Researcher: The target is a lipoprotein from Geoalkalibacter.

Target sequence: MKKSCLLLVLAFFTLSLACTERQDVAPEQVLEETENIRQVAMFEDQQGSRIVAFEFAPGVSAEKIRDHAESLRHVEGRLLGAYFFEEGSRSIPPNILRRSLAIMNAVDLLYDTPEVDKWHFAFMRPFAGESRFVDCVENPQDALCRKGD

Starting minibinder: GRRRRRRFRRRLRRKFRELLRPARRALRKLRRRRGRSARDRRIIRFLARSIRELERALEDDDFDDDAETIFLELRWFLQTYLADQ

Folding the sequences together gives this model.
């Protein structure tokens, strides 16, 4: 009888741990990720302009990252900025972007926070004009890549 | 709170004023160019519209999401454009 009660307690404990892990997903945030490209931070204003950050696994091709960027949700006529960090980088902490007051504040935090590493790729859809995808390792002086400048 | 938002607005005013100087210079230079291409004319229209919006935001002390978006895109454009000169 006492050993049977101990086994029930252990089974109950393991079920509780499994249920706890299901709460890692943020319900108010729509994640735009694949197995090898993980969304790590996002800010969106009331008009639908947004900045989003991703980490990508080693070996993911530039073409796959560009295709991912071009597939991102976008409100026509609003800014979309997407920034792609190598896995293990010190990307911008999610709570900092989420607590931004405005789109300029989110951009400035990304570009001006010294604890944030340089991203490898940048993608921008402007409110007017054509989208741009830039390899920031190959083009470190591009405006989308000039962190701290 | 209110102090953080006031500091943020003061910083926005400064950034807008500082960006207007090179933006106005670029516009003046393009307007003086002879044999302007279709691309040059599109850039002139973009700079003129963007400058007007930044000036409106400063005059009205009204920095809405549209003004901030226009500021960011103008800043990125000028960084690219001036590097190519």
């Amino acid at each position: 009888m006492k050993k049977s009660c101990l086994l029930l307690v252990l089974a109950f404990f393991t079920l509780s741990l499994a249920c706890t892990e299901r709460q890692d997903v943020a319900p108010e945030q729509v994640l735009e990720e694949t197995e090898n490209i993980r969304q790590v931070a996002m800010f969106e204003d009331q008009q639908g302009s947004r900045i989003v950050a991703f980490e990508f696994a080693p070996g993911v091709s530039a073409e796959k990252i560009r295709d991912h960027a071009e597939s991102l949700r976008h409100v026509e006529g609003r800014l979309l900025g997407a920034y792609f960090f190598e896995e293990g980088s010190r990307s911008i902490p999610p709570n900092i972007l989420r607590r931004s007051l405005a789109i300029m504040n989110a951009v400035d935090l990304l570009y001006d926070t010294p604890e944030v590493d340089k991203w490898h790729f940048a993608f921008m859809r402007p409110f007017a004009g054509e989208s741009r995808f830039v390899d920031c390792v190959e083009n470190p002086q591009d405006a989308l890549c000039r962190k701290g400048d | 709170g209110r102090r953080r938002r006031r500091r943020f607005r003061r910083r926005l005013r400064r950034k807008f004023r500082e960006l207007l100087r090179p933006a106005r210079r670029a516009l003046r230079k393009l307007r003086r160019r002879r044999g302007r291409s279709a691309r040059d004319r599109r850039i002139i229209r973009f700079l003129a519209r963007s400058i007007r919006e930044l000036e409106r935001a400063l005059e009205d002390d009204d920095f809405d999401d549209d003004a901030e978006t226009i500021f960011l895109e103008l800043r990125w454009f000028l960084q690219t454009y001036l590097a190519d000169q």

Modeller: The structures and outcomes discussed here are computational predictions about the binding interface, not measurements.

Researcher: Rate the binder edit R75H: helps, hurts, or neutral?

Modeller: Hurts, by prediction. Binder R75 forms a salt bridge with target D108, while H75 cannot be placed reliably. Histidine is shorter and mostly uncharged, so it probably gives up that pairing. The parent sequence keeps R75.

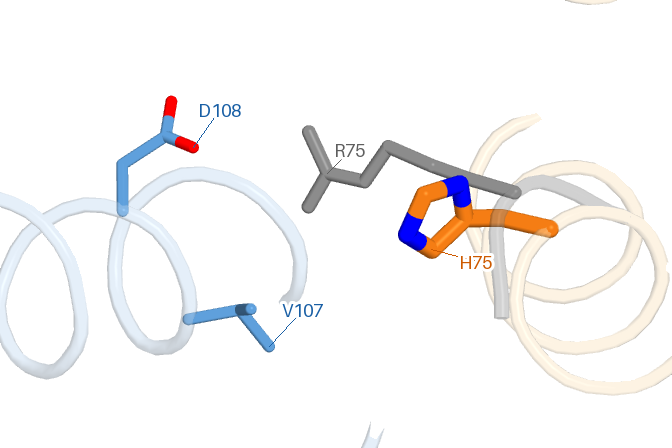
R75H near target V107 and D108, with the old side chain gray, the new one orange and target residues blue. In every panel, a dashed line is a polar contact in that particular model; some don't hold up in repeat predictions, and the text doesn't count them.

Researcher: Help me understand the effect of W76L on how well the binder recognises the target.

Modeller: Predicted recognition suffers. W76 lies against target L79, V107, Y111, M124, A143 and L144. The leucine's position is uncertain, but it is probably too small to cover this broad, nonpolar surface. W76 stays.

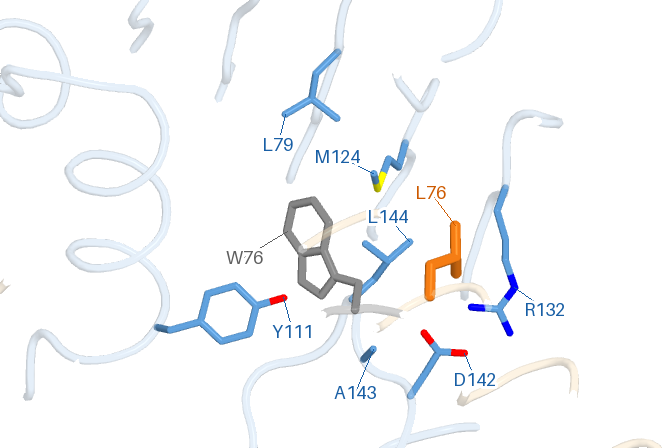
W76L with target L79, Y111, M124, A143 and L144.

Researcher: Does binding get worse or better with E68I and L72W together?

Modeller: Worse, the model suggests. E68 hydrogen-bonds to the backbone of target M104, and L72 nestles against target I103, M104 and V107. Neither replacement has a dependable modelled position. A lost bond or an oversized ring could be responsible, and both edits are dropped.

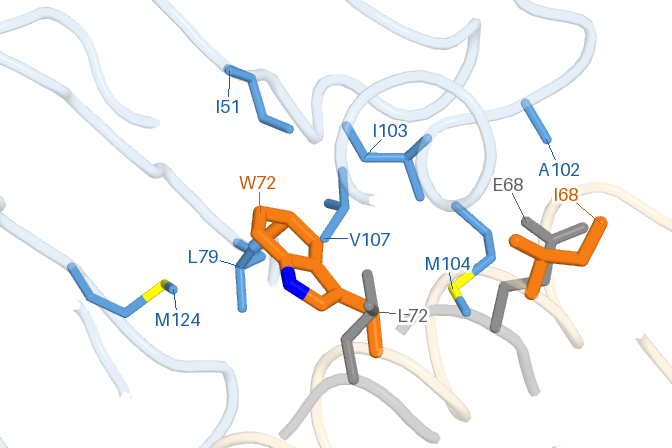
E68I and L72W with target L79, I103, M104 and V107.

Researcher: What does F71Y do to the binder's affinity?

Modeller: Nothing meaningful; predicted affinity holds steady. Either ring rests on target M104, and the added hydroxyl finds no partner on the target. The parent sequence retains F71.

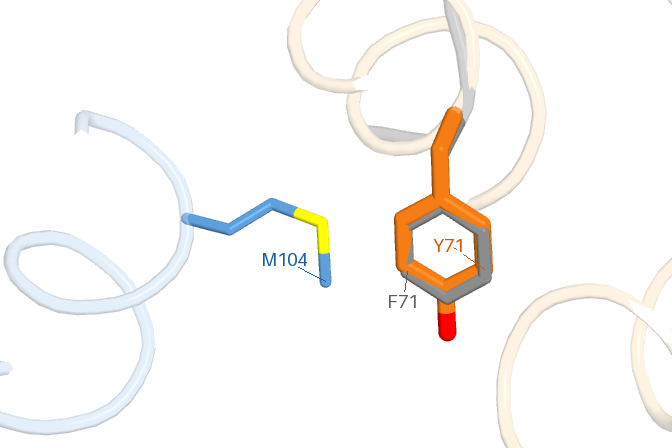
F71Y beside target M104.

Researcher: Consider D66E. Does it raise, lower, or preserve binding?

Modeller: Preserves it, in a prediction whose geometry is doubtful. D66 makes a salt bridge with target R78. Glutamate keeps the negative charge, but whether the bridge survives is unclear. The edit is not adopted.

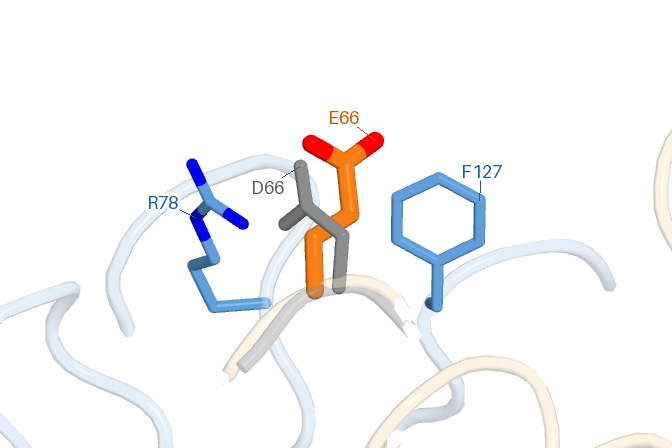
D66E with target R78 and F127.

Researcher: Does T80Q weaken the interaction?

Modeller: No, the predicted interaction tightens greatly. T80 only grazes target A143, whereas Q80 hydrogen-bonds to its backbone. The longer side chain seems to bring an amide within reach, outweighing binder Q79's lost contact with the same alanine. T80Q joins the parent sequence.

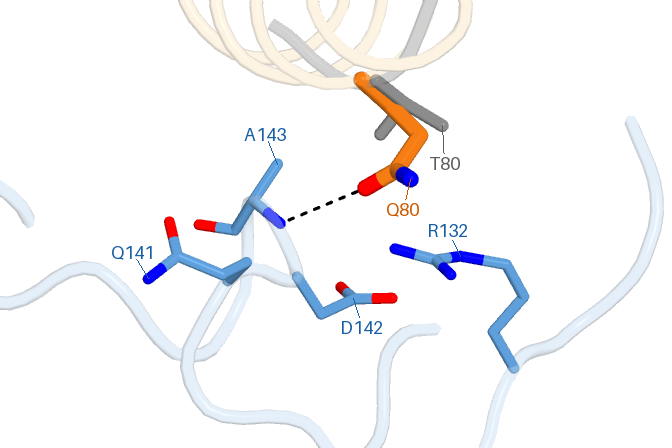
T80Q with target R132, Q141, D142 and A143.

Researcher: Rate R4Y: helps, hurts, or neutral?

Modeller: Neutral, as modelled. R4 touches target L101 and hydrogen-bonds to the backbone of target R99. Tyrosine keeps only the L101 contact, so either the bond adds little or the ring compensates. R4 remains.

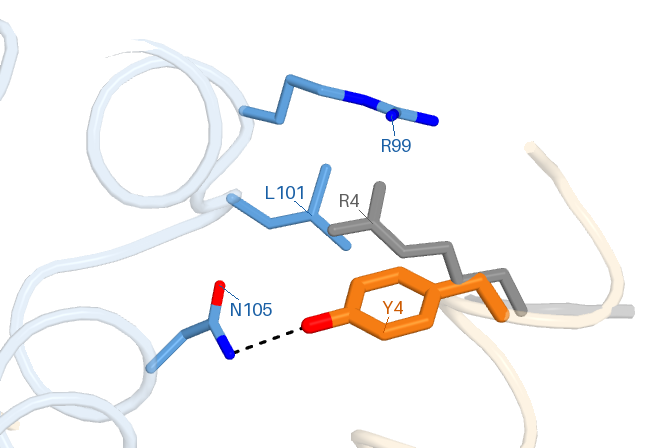
R4Y with target R99, L101 and N105.

Researcher: How does L72I affect recognition of the target?

Modeller: Recognition is predicted to suffer. Isoleucine still meets target I103, M104 and V107, and adds L79. However, binder I70 loses target F127, and binder W76 loses target V107. Branching closer to the backbone may disturb the surrounding fit. The parent sequence keeps leucine.

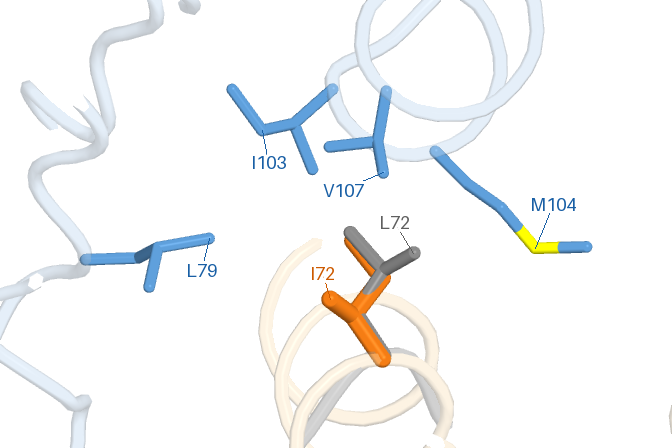
L72I among target L79, I103, M104 and V107.

Researcher: Can you tell me whether binding gets worse or better with F8Y?

Modeller: Much better, according to the prediction. Tyrosine preserves the ring's contacts with target L101, A102 and N105, and adds a hydrogen bond to the N105 backbone. Giving the new hydroxyl a partner probably explains the gain, although binder I70 loses contact with target F127. F8Y is carried forward alongside T80Q.

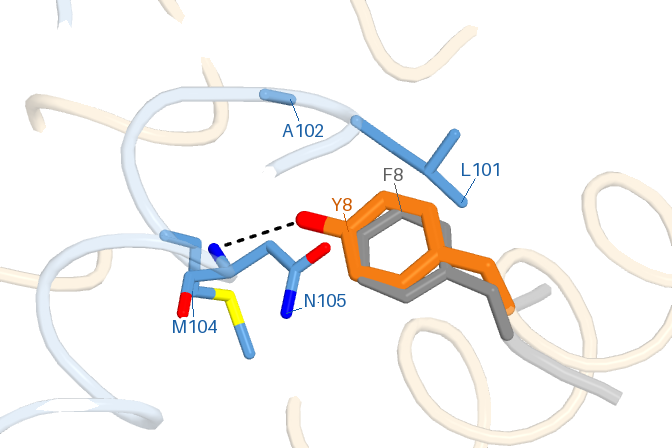
F8Y with target L101, A102, M104 and N105.

Researcher: What does Q80K do to affinity?

Modeller: Lowers predicted affinity sharply. The hydrogen bond to target A143 disappears, and lysine puts a positive charge near target R132, which probably repels it. Binder Q79 regains its contact with A143, but binder W76 loses target Y111. Q80 stays.

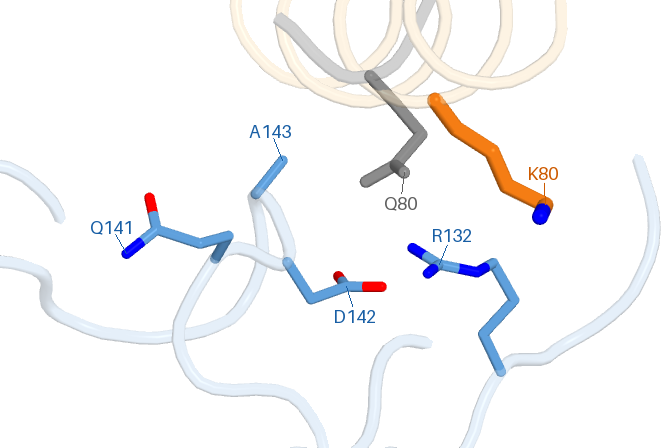
Q80K with target R132, Q141, D142 and A143.

Researcher: Consider Y8M with K15L. Do they raise, lower, or preserve binding?

Modeller: They lower computed binding substantially. Methionine holds none of the tyrosine's contacts steadily. Leucine gives up K15's salt bridge with target D108 and only brushes target M104. Binder R4 and R5 also lose contacts with the target's R99 to L101 stretch, suggesting that the binder's first helix loosens. The blame cannot be divided, and neither edit is kept.

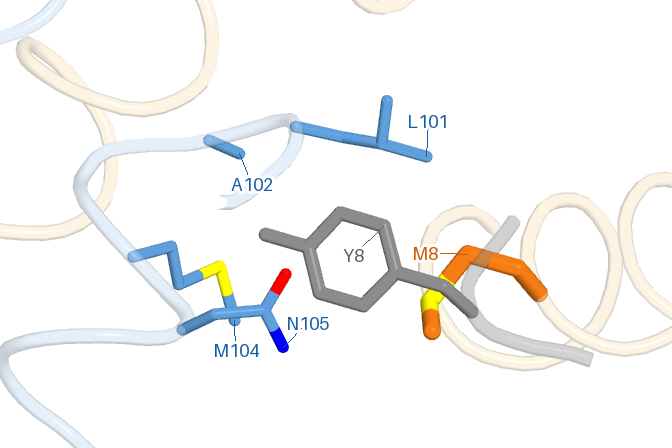
Y8M with target L101, A102, M104 and N105.

Researcher: Does L72Y weaken the interaction?

Modeller: Yes, the modelled interaction weakens severely. Leucine fits against target I103, M104 and V107, while tyrosine has no trustworthy placement. A larger ring with a polar tip plausibly suits this hydrophobic patch poorly. The parent sequence is unchanged.

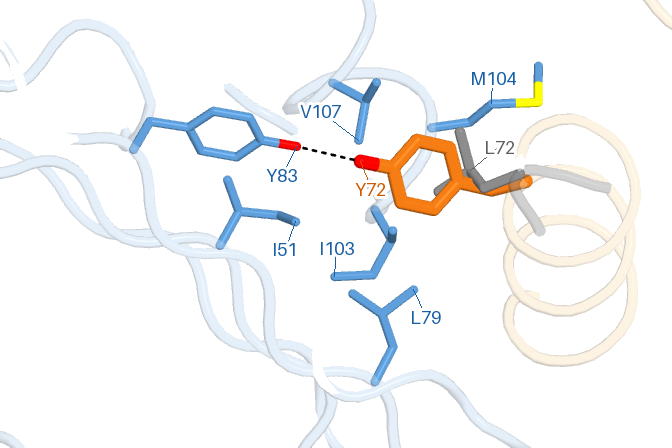
L72Y with target L79, Y83, I103, M104 and V107.

Researcher: Rate F71S: helps, hurts, or neutral?

Modeller: Hurts badly, by prediction. Serine scarcely reaches target M104, which the ring covers. Binder I70 regains target F127, but binder R5 loses its packing against target L101, and binder W76 its hydrogen bond to target Y111. Since tyrosine is tolerated here, a bulky cover for the methionine seems to matter. F71 remains.

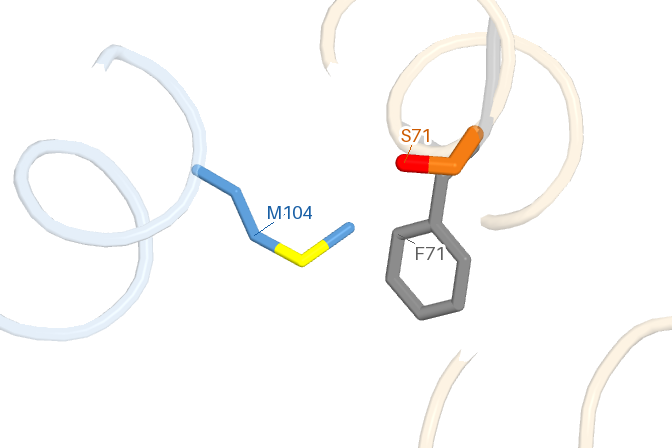
F71S beside target M104.

Researcher: What is the effect of D65Y plus D66E on recognition?

Modeller: Predicted recognition suffers greatly. Y65 still touches target D45 and Q47 and removes a negative charge beside D45, but E66 fails to hold the salt bridge with target R78. D66E alone looks neutral on an earlier parent sequence, with uncertain geometry, so the tyrosine's bulk or the combination may be at fault. Both edits are dropped.

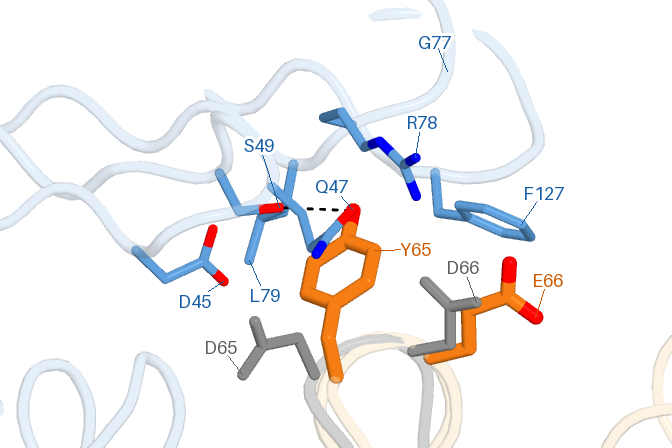
D65Y and D66E with target D45, Q47, S49 and R78.

Researcher: Does binding get worse or better with L72E?

Modeller: Far worse, the model indicates. Glutamate touches target M104 and V107 but loses I103, and sits near the like-charged target D108. Binder W76 also loses target L79 and V107. New contacts elsewhere, including a salt bridge from binder R11 to D108, apparently cannot offset placing a charge in a hydrophobic patch. L72 stays.

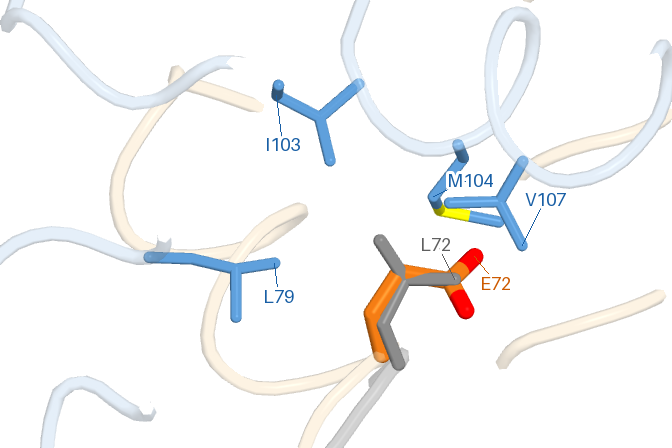
L72E among target L79, I103, M104 and V107.

Researcher: What do D65S and T69N together do to affinity?

Modeller: They raise predicted affinity. S65 removes the negative charge beside target D45 and hydrogen-bonds to target D45, S49 and R78. N69 keeps threonine's contact with target F127 and adds hydrogen bonds to target S49 and the L79 backbone. Nearby packing grows, though binder W76 loses its hydrogen bond to target Y111. Compact, neutral polar groups seem to suit this region of mixed charge, but neither edit can be credited alone. Both enter the parent sequence.

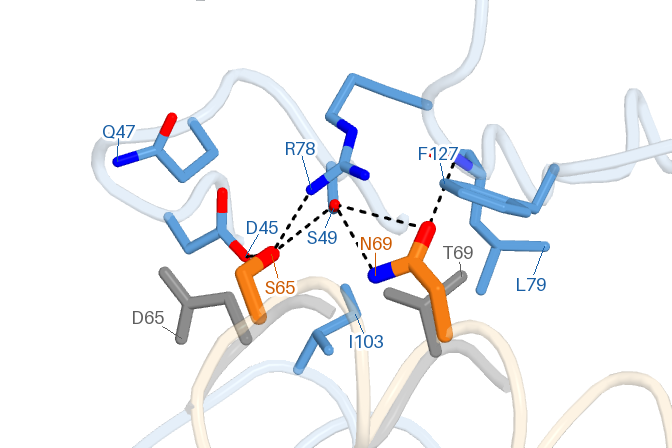
D65S and T69N with target D45, S49, R78, L79 and F127.

Researcher: Consider R5Q. Does it raise, lower, or preserve binding?

Modeller: Preserves it, as computed. R5 lies against target L101 and hydrogen-bonds to its backbone, whereas glutamine only skims it. Binder L72 also loses target L79. The contacts do not explain why these losses cost so little. R5 is retained.

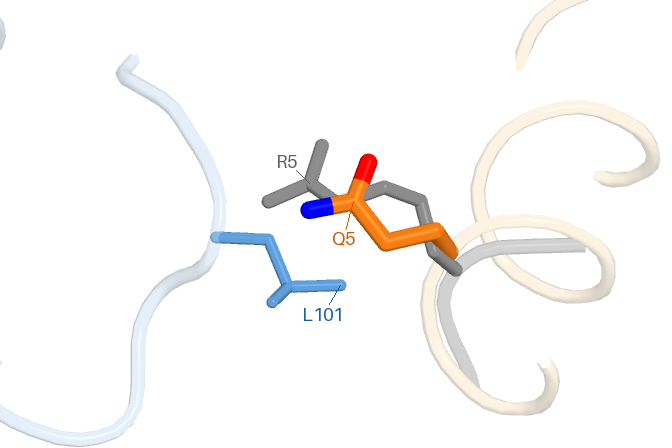
R5Q beside target L101.

Researcher: Does R5L weaken the interaction?

Modeller: No, the predicted interaction is essentially unaffected. Leucine also gives up the hydrogen bond and most of the contact with target L101. With both polar and nonpolar replacements tolerated, the arginine's contacts probably contribute little. The parent sequence stays as it is.

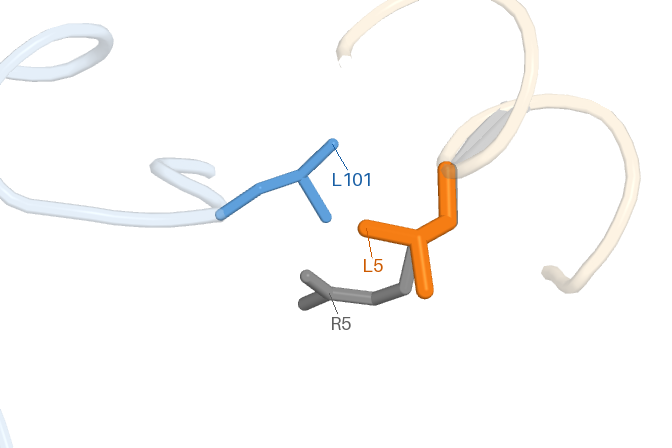
R5L beside target L101.

Researcher: Which design comes out best overall?

Modeller: The one carrying F8Y, D65S, T69N and T80Q. It is predicted to bind far better than the starting design, with a confidently modelled interface.

Final sequence: GRRRRRRYRRRLRRKFRELLRPARRALRKLRRRRGRSARDRRIIRFLARSIRELERALEDDDFDSDAENIFLELRWFLQQYLADQ

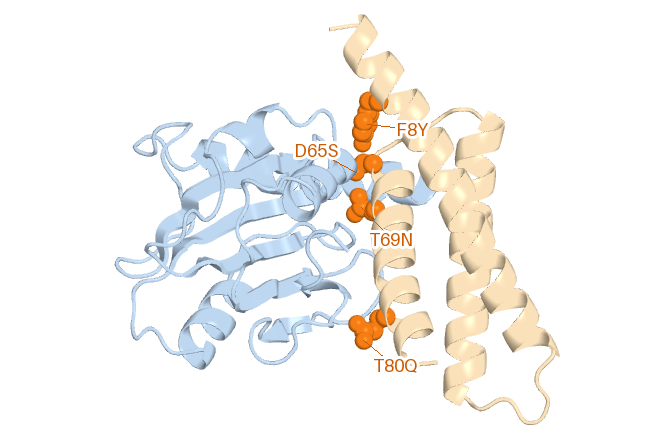
The final complex, with the target pale blue, the binder pale orange and side chains that differ from the start as orange spheres.

Researcher: What does this target want from a binder?

Modeller: The predictions favor a hydrophobic centre on the binder's third helix: an aromatic ring at 71 over target M104, leucine at 72 against target I103, M104 and V107, and tryptophan at 76 across the patch around target Y111 and M124.

Around that centre, they favor uncharged hydrogen-bonding side chains. Binder Y8 and Q80 give large gains, reaching the target backbone at N105 and A143 respectively, while binder S65 and N69 jointly engage the region around target S49. Positive charge suits target D108, which pairs with binder R75 and K15, and binder D66 pairs with target R78. Binder positions 4 and 5 look more forgiving.

The predictions disfavor shrinking binder residues 71 or 76, swapping leucine 72 for a beta-branched, aromatic or acidic side chain, replacing arginine 75 with histidine, and putting a positive charge at 80, beside target R132.